The target was a ferritin-like domain-containing protein from Cellvibrio, and the sequence used may represent a single domain of it. The binding site was almost entirely helical, formed mainly by two stretches that offered exposed alanines, a tryptophan and several charged side chains. The binder was a nanobody, numbered here sequentially rather than by an antibody convention. All structures and changes in binding were computed, and none has been checked by experiment.

Target sequence: MKTETNEHLVDWLRDAHAMENQMETLLKGQFERIEHYVELKAAIQAHLEATRSHQVSVRNSIERLGGDTSAIKDLGAKIMATGQNLVGTAMSDEVIKGAMTLYIFTHVAISSYSVLSSAADFYGDADVKHICEAALDDEIGMSKWLEKELPQLTQAFLTRTITSSDSASR

Starting nanobody: QVQLVESGGGLVQPGGSLRLSCVASGFTLSDSWTNWFRQAPGKEREFVAGVYGRRGTIYYADSVKGRFTVSRDDAKNTVYLQMNSLKPEDTGVYYCKRYDYRSGDSLWGQGTQVTVSS

In silico complex, binder last:
Amino acid sequence: MKTETNEHLVDWLRDAHAMENQMETLLKGQFERIEHYVELKAAIQAHLEATRSHQVSVRNSIERLGGDTSAIKDLGAKIMATGQNLVGTAMSDEVIKGAMTLYIFTHVAISSYSVLSSAADFYGDADVKHICEAALDDEIGMSKWLEKELPQLTQAFLTRTITSSDSASR
Amino acid sequence: QVQLVESGGGLVQPGGSLRLSCVASGFTLSDSWTNWFRQAPGKEREFVAGVYGRRGTIYYADSVKGRFTVSRDDAKNTVYLQMNSLKPEDTGVYYCKRYDYRSGDSLWGQGTQVTVSS
Repeated sequence: MKTETNEHLVDWLRDAHAMENQMETLLKGQFERIEHYVELKAAIQAHLEATRSHQVSVRNSIERLGGDTSAIKDLGAKIMATGQNLVGTAMSDEVIKGAMTLYIFTHVAISSYSVLSSAADFYGDADVKHICEAALDDEIGMSKWLEKELPQLTQAFLTRTITSSDSASR
Repeated sequence: QVQLVESGGGLVQPGGSLRLSCVASGFTLSDSWTNWFRQAPGKEREFVAGVYGRRGTIYYADSVKGRFTVSRDDAKNTVYLQMNSLKPEDTGVYYCKRYDYRSGDSLWGQGTQVTVSS
């Protein structure tokens, strides 16, 4: 059972790290499978690099606060199992389901870092505040891009199903 | 008026080098997500390299990693693509594309031709 110290900040940093591990797994899987949607593929690769940067920053903060990073595990595994049903299936609309899943995960990340940012303010931790703001910029930017891209991706997918079904799914 | 203008393309021998520039007018590239794409005749456009986020995270397609370098010069409002060890399969029209973080709007440049041929 946790104490009344800043253990919530450390625990929530661990949760964010586990979430970023799941984000990395999702992005890697999508990147490997996308063939014909070049802008989405580029965006996924870009966000993968941002995710790796977030993992480093969050890990460093956990360690600075005396937390153990070796135990970031079970939340990521549960999110991974759910994501495998959406990402690991060979569906005719895989690219659409993948983009929808990524959009959802950017909002999970936005909510996680918003909570952390507010907690950092409460505890006066400027370094955690800074890394949260940087991560929020990346996640909000990606979510805005996906919001505009989903309609256009849908039109591209449907067009490919009519003209070249072999290239439509991914 | 907003514009992206690519330059620096040309004819080069295999193993040679070129530096492409993508110059922005009417907006700031440091607040943008900028990618390089290329397209050979009869082929689909493919991603080459880019710079993501305000911190400028750089990433590459596997086919160019180790040979190409992206950089962003905020003072000149320019993104560069340094292409080394060029191969015939690098031939194509190279485009830059910018995405605005705040609005989600995007903008293509007009393209610059790169031809790698002996």

In the starting model, the binder's W33 lay against target A43, A46, M142 and W145, while its Y52 reached between the two stretches to hydrogen-bond with H47 and the backbone of D138. Framework residues F37 and F47 covered the region around target A42. Binder E44, R54, R55, K97 and D105 formed salt bridges with target R160, D137, D138, E39 and K148, respectively. Each trial made one substitution in the incumbent, the best design up to that point.

## Trial 1: S106D

The CDR3 substitution S106D decreased predicted affinity. The serine had made no persistent contact, whereas the aspartate formed a salt bridge with target K148, already the partner of binder D105. Meanwhile, binder Y52 lost its hydrogen bonds and its packing against target A50, which may have outweighed the new charge pair.

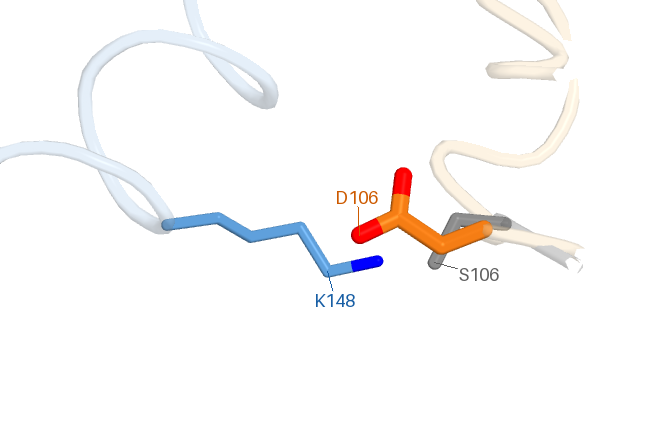
S106D near target K148, with the old binder superimposed on the new pose, the old side chain in gray, the new one in orange and target residues in blue. Dashes in these pictures mark polar contacts in a single prediction; only those that persist from model to model count as bonds in the text.

## Trial 2: S32D

S32D, in CDR1, was strongly disfavored by the calculation. Neither side chain engaged the target steadily, but binder Y52 lost its hydrogen bond to H47, and binder R55 no longer rested on A134. The effect was presumably indirect, perhaps through a change in the loop carrying the neighboring W33.

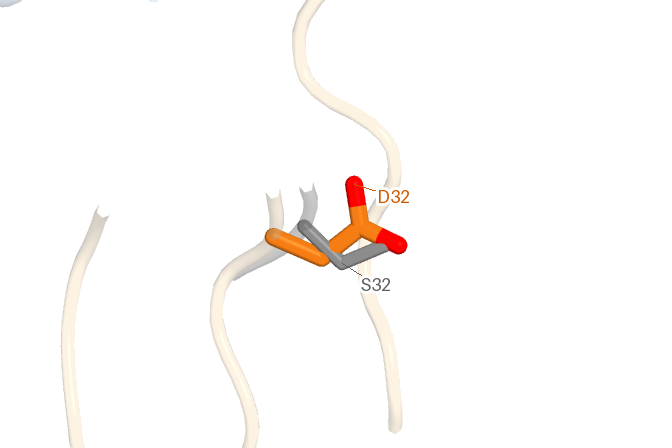
S32D, with no target residue near enough to be drawn.

## Trial 3: T57D

With T57D in CDR2, the modelled interaction became much weaker. The threonine had packed against target E49, which the aspartate only grazed. Binder Y52 also lost its hold on D138, and R55 its packing on A134. Placing a carboxylate beside a glutamate probably introduced repulsion while removing a useful nonpolar contact.

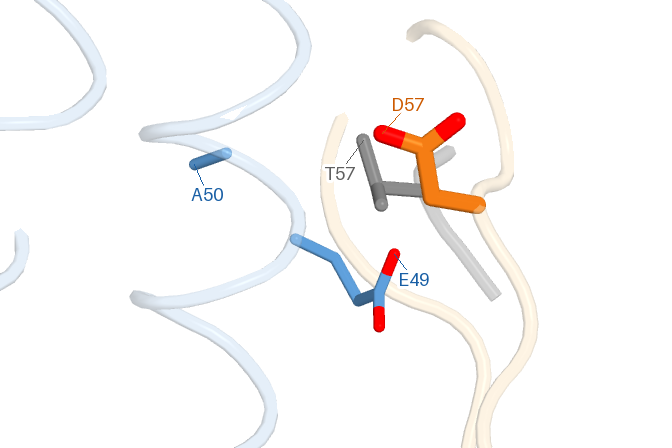
T57D alongside target E49 and A50.

## Trial 4: Y99Q

The modelled interface deteriorated when CDR3 received Y99Q. Like the tyrosine, the glutamine packed on target W145, and it added a hydrogen bond to that residue. A flexible amide was apparently a poor exchange for a broad aromatic ring beside the tryptophan, even with the extra bond.

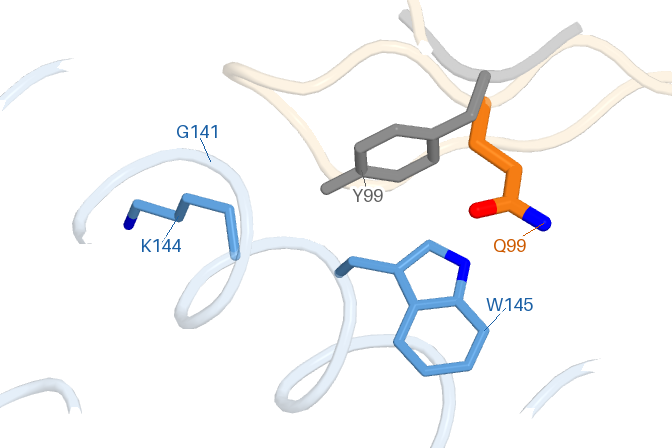
Y99Q with target G141, K144 and W145.

## Trial 5: Y101S

Y101S, also in CDR3, increased predicted affinity and became the incumbent. The tyrosine had rested on target G141, whereas the serine merely brushed I140, G141 and K144. In the new incumbent, binder Y99 hydrogen-bonded to target E39, and Y52 also packed against H47 and M142. Removing the bulky ring may have allowed the rest of the binder to settle more closely.

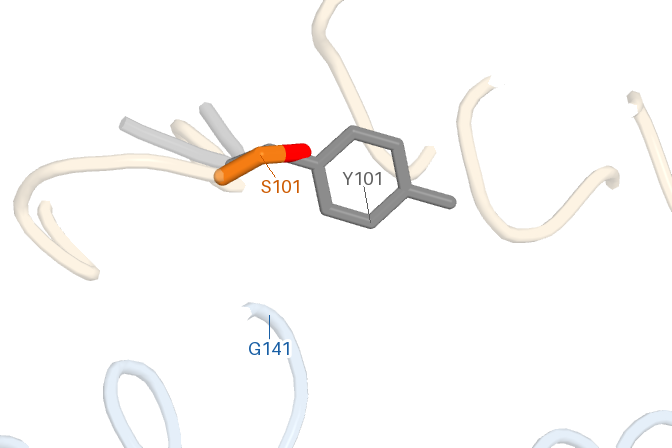
Y101S beside target G141.

## Trial 6: Y99F

The calculation disfavored Y99F. The phenylalanine kept the contact with target W145 and added one with K144, and binder R54 gained packing on D137. Without a hydroxyl, however, the hydrogen bond to target E39 was lost. Together with Y99Q, this suggested that the position benefited from both the ring and its polar tip.

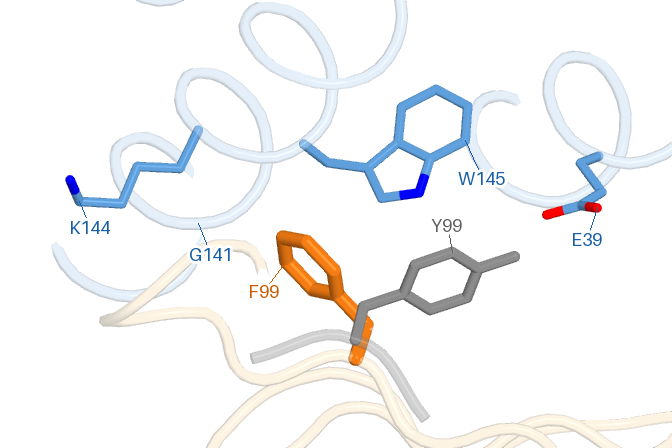
Y99F among target E39, G141, K144 and W145.

## Trial 7: T57V

T57V left predicted affinity essentially unchanged, and the incumbent was retained. Valine packed against target E49 as threonine had. The two residues share a branched shape, but valine carries a methyl in place of the hydroxyl, so shape seemed to matter more here than hydrogen bonding.

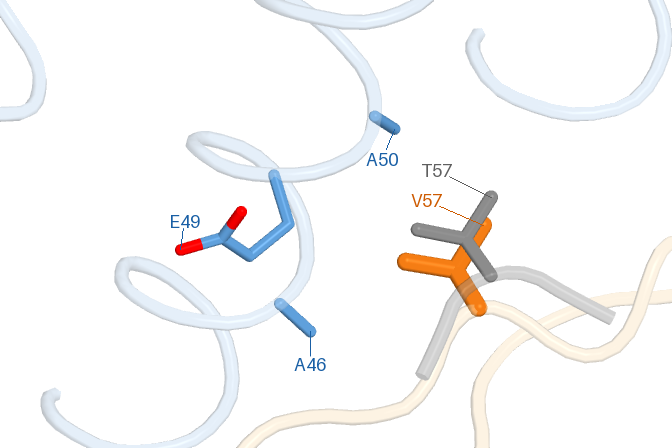
T57V with target A46, E49 and A50.

## Trial 8: S101I

The modelled interaction was about as strong with S101I as without it, so serine stayed. The isoleucine, like the serine, made only glancing contact with target G141 and K144. The earlier gain at this position therefore probably came from removing tyrosine rather than from any particular property of serine.

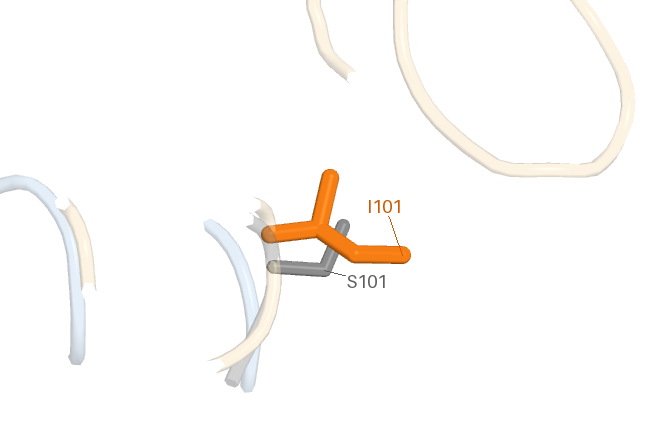
S101I, with no target residue close enough to appear.

## Trial 9: Y52L

Y52L, in CDR2, caused a large decrease in predicted affinity. The tyrosine had packed against target A46, H47, A50, D138 and M142, with hydrogen bonds to H47 and the D138 backbone. Leucine kept only marginal contact with A46 and A50, and the bond from binder Y99 to target E39 also disappeared. This shorter, nonpolar side chain seemed unable to bridge the two helical stretches.

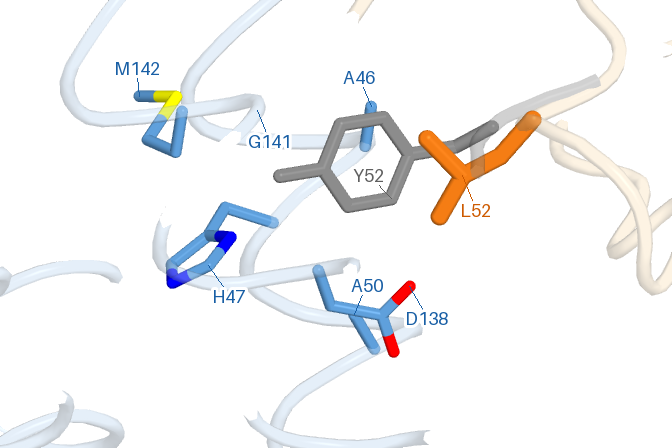
Y52L amid target A46, H47, A50, D138, G141 and M142.

## Trial 10: D105E

The CDR3 substitution D105E weakened the modelled interaction. Aspartate had formed a salt bridge with target K148, but glutamate found no stable partner, and binder Y99 lost its bond to E39. Since the charge was the same, the added methylene probably left the carboxylate less well placed.

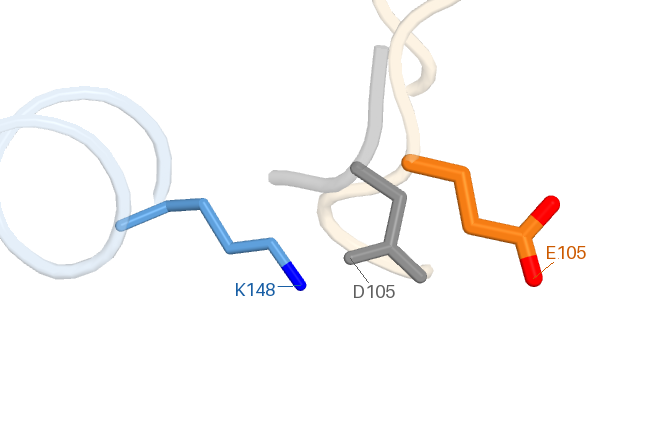
D105E near target K148.

## Trial 11: T57S

Predicted affinity decreased with T57S. The serine did not maintain the packing on target E49, and binder Y52 lost its hydrogen bond to H47. Serine retains threonine's hydroxyl but lacks its methyl. Given that valine was tolerated and aspartate was not, a small, uncharged, branched side chain appeared to suit this position.

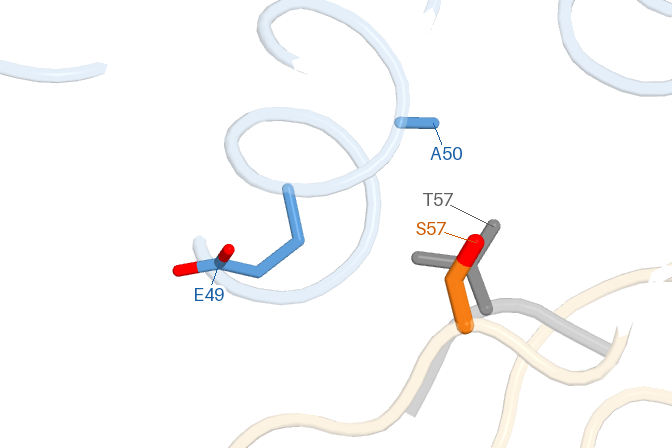
T57S alongside target E49 and A50.

## Trial 12: G104W

G104W, in CDR3, was disfavored by the calculation. Where glycine had only skimmed the surface, tryptophan packed against target G141, K144, W145 and K148, and binder E44 gained a hydrogen bond to H36. Binder W33, however, lost its packing on M142. The added bulk may have disturbed the central fit, or the loop may have needed glycine's flexibility.

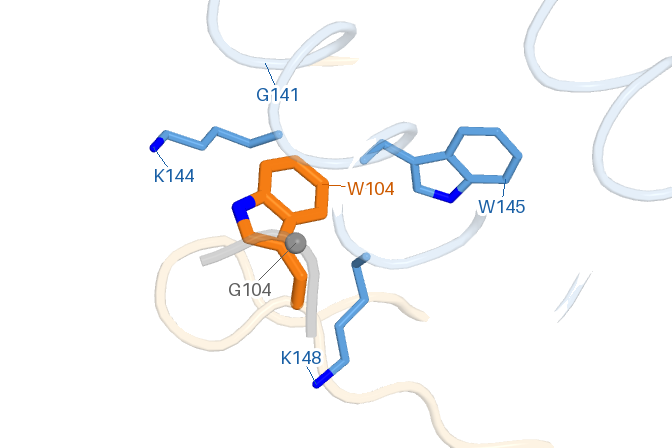
G104W with target G141, K144, W145 and K148.

## Trial 13: Y52F

With Y52F, the modelled interface deteriorated. The phenylalanine packed on target D138 and G141, but lost the tyrosine's hydrogen bonds and its contacts with A46, H47, A50 and M142. The hydroxyl thus appeared to hold the ring in position between the helices.

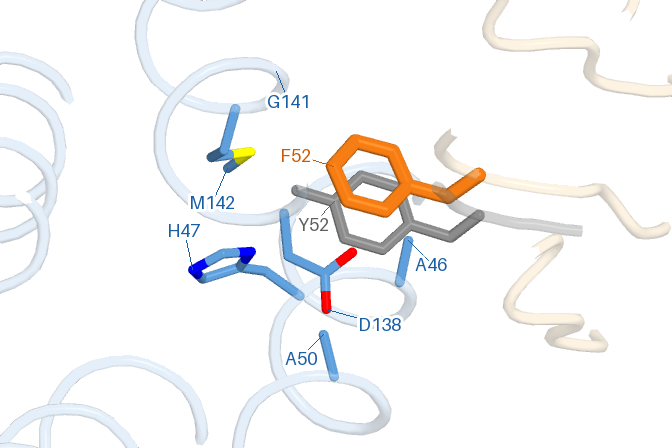
Y52F amid target A46, H47, A50, D138, G141 and M142.

## Trial 14: Y52N

Y52N decreased predicted affinity. The asparagine sustained none of the tyrosine's contacts, while binder Y59 lost its packing on target Q45 and Y99 its bond to E39. A short polar group evidently could not stand in for a hydroxyl carried on a ring. The contacts did not explain why the penalty was smaller than with leucine.

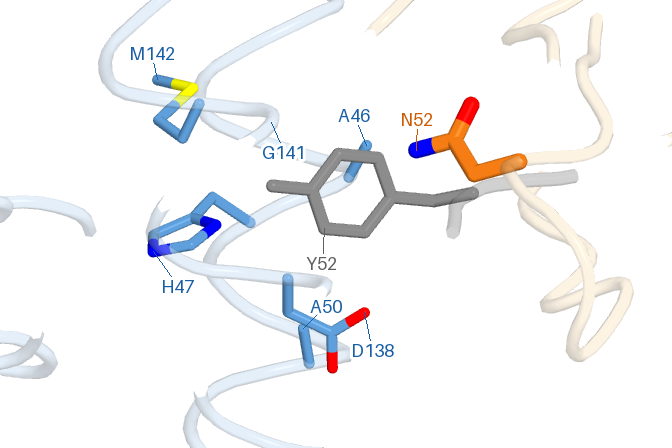
Y52N amid target A46, H47, A50, D138, G141 and M142.

## Trial 15: R54S

The modelled interaction grew stronger with R54S in CDR2, and this design became the incumbent. The arginine had formed a salt bridge with target D137, whereas the serine lay only loosely against A134, D137 and D138. No new contact accounted for the gain. An exposed salt bridge may have repaid too little of the cost of immobilizing a long side chain.

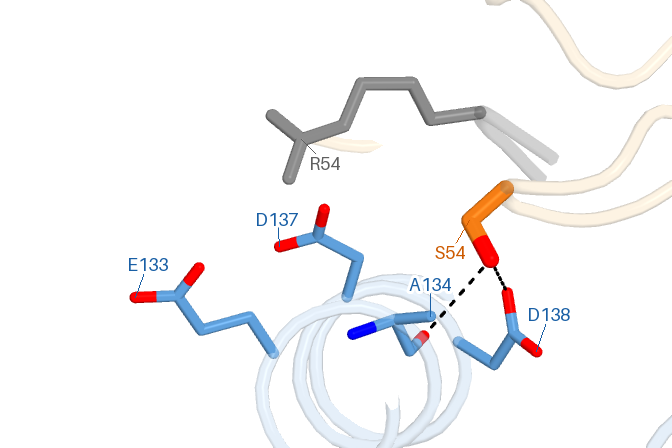
R54S near target E133, A134, D137 and D138.

## The final design and the target's preferences

The best design carried Y101S and R54S. Its predicted affinity was far higher than that of the starting nanobody, and its interface was modelled with confidence.

Final nanobody: QVQLVESGGGLVQPGGSLRLSCVASGFTLSDSWTNWFRQAPGKEREFVAGVYGSRGTIYYADSVKGRFTVSRDDAKNTVYLQMNSLKPEDTGVYYCKRYDSRSGDSLWGQGTQVTVSS

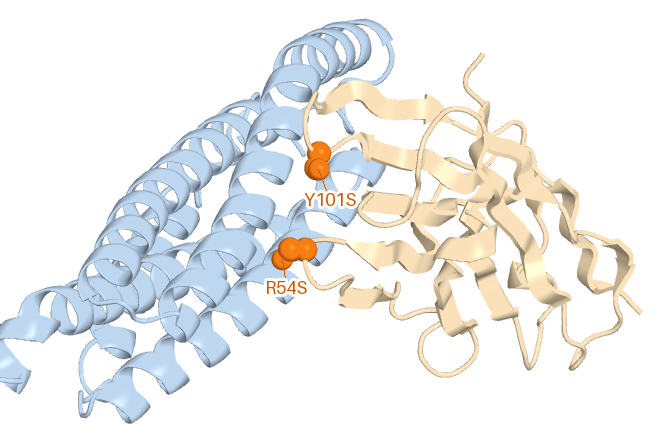
The whole final complex, with the target in pale blue, the binder in pale orange and the side chains that differ from the start as orange spheres.

Binder W33, F37, F47, Y59 and K97, along with the backbone of Y60, remained part of the interface, although none was varied. The starting salt bridges from binder E44 and R55 were absent from the final model.

The predictions favored tyrosine at binder position 52, packed between the helices and hydrogen-bonded to target H47, and at position 99, resting on W145 and bonded to E39. They also favored threonine or valine at 57 against target E49, and aspartate at 105 opposite K148. At the periphery, they preferred serine to arginine at binder position 54, and serine or isoleucine to tyrosine at 101. They disfavored aspartate at 32, 57 and 106, tryptophan at 104, and even conservative replacements of Y52, Y99 or D105. Overall, the calculations favored preserving the central aromatic contacts over adding salt bridges or bulk around them.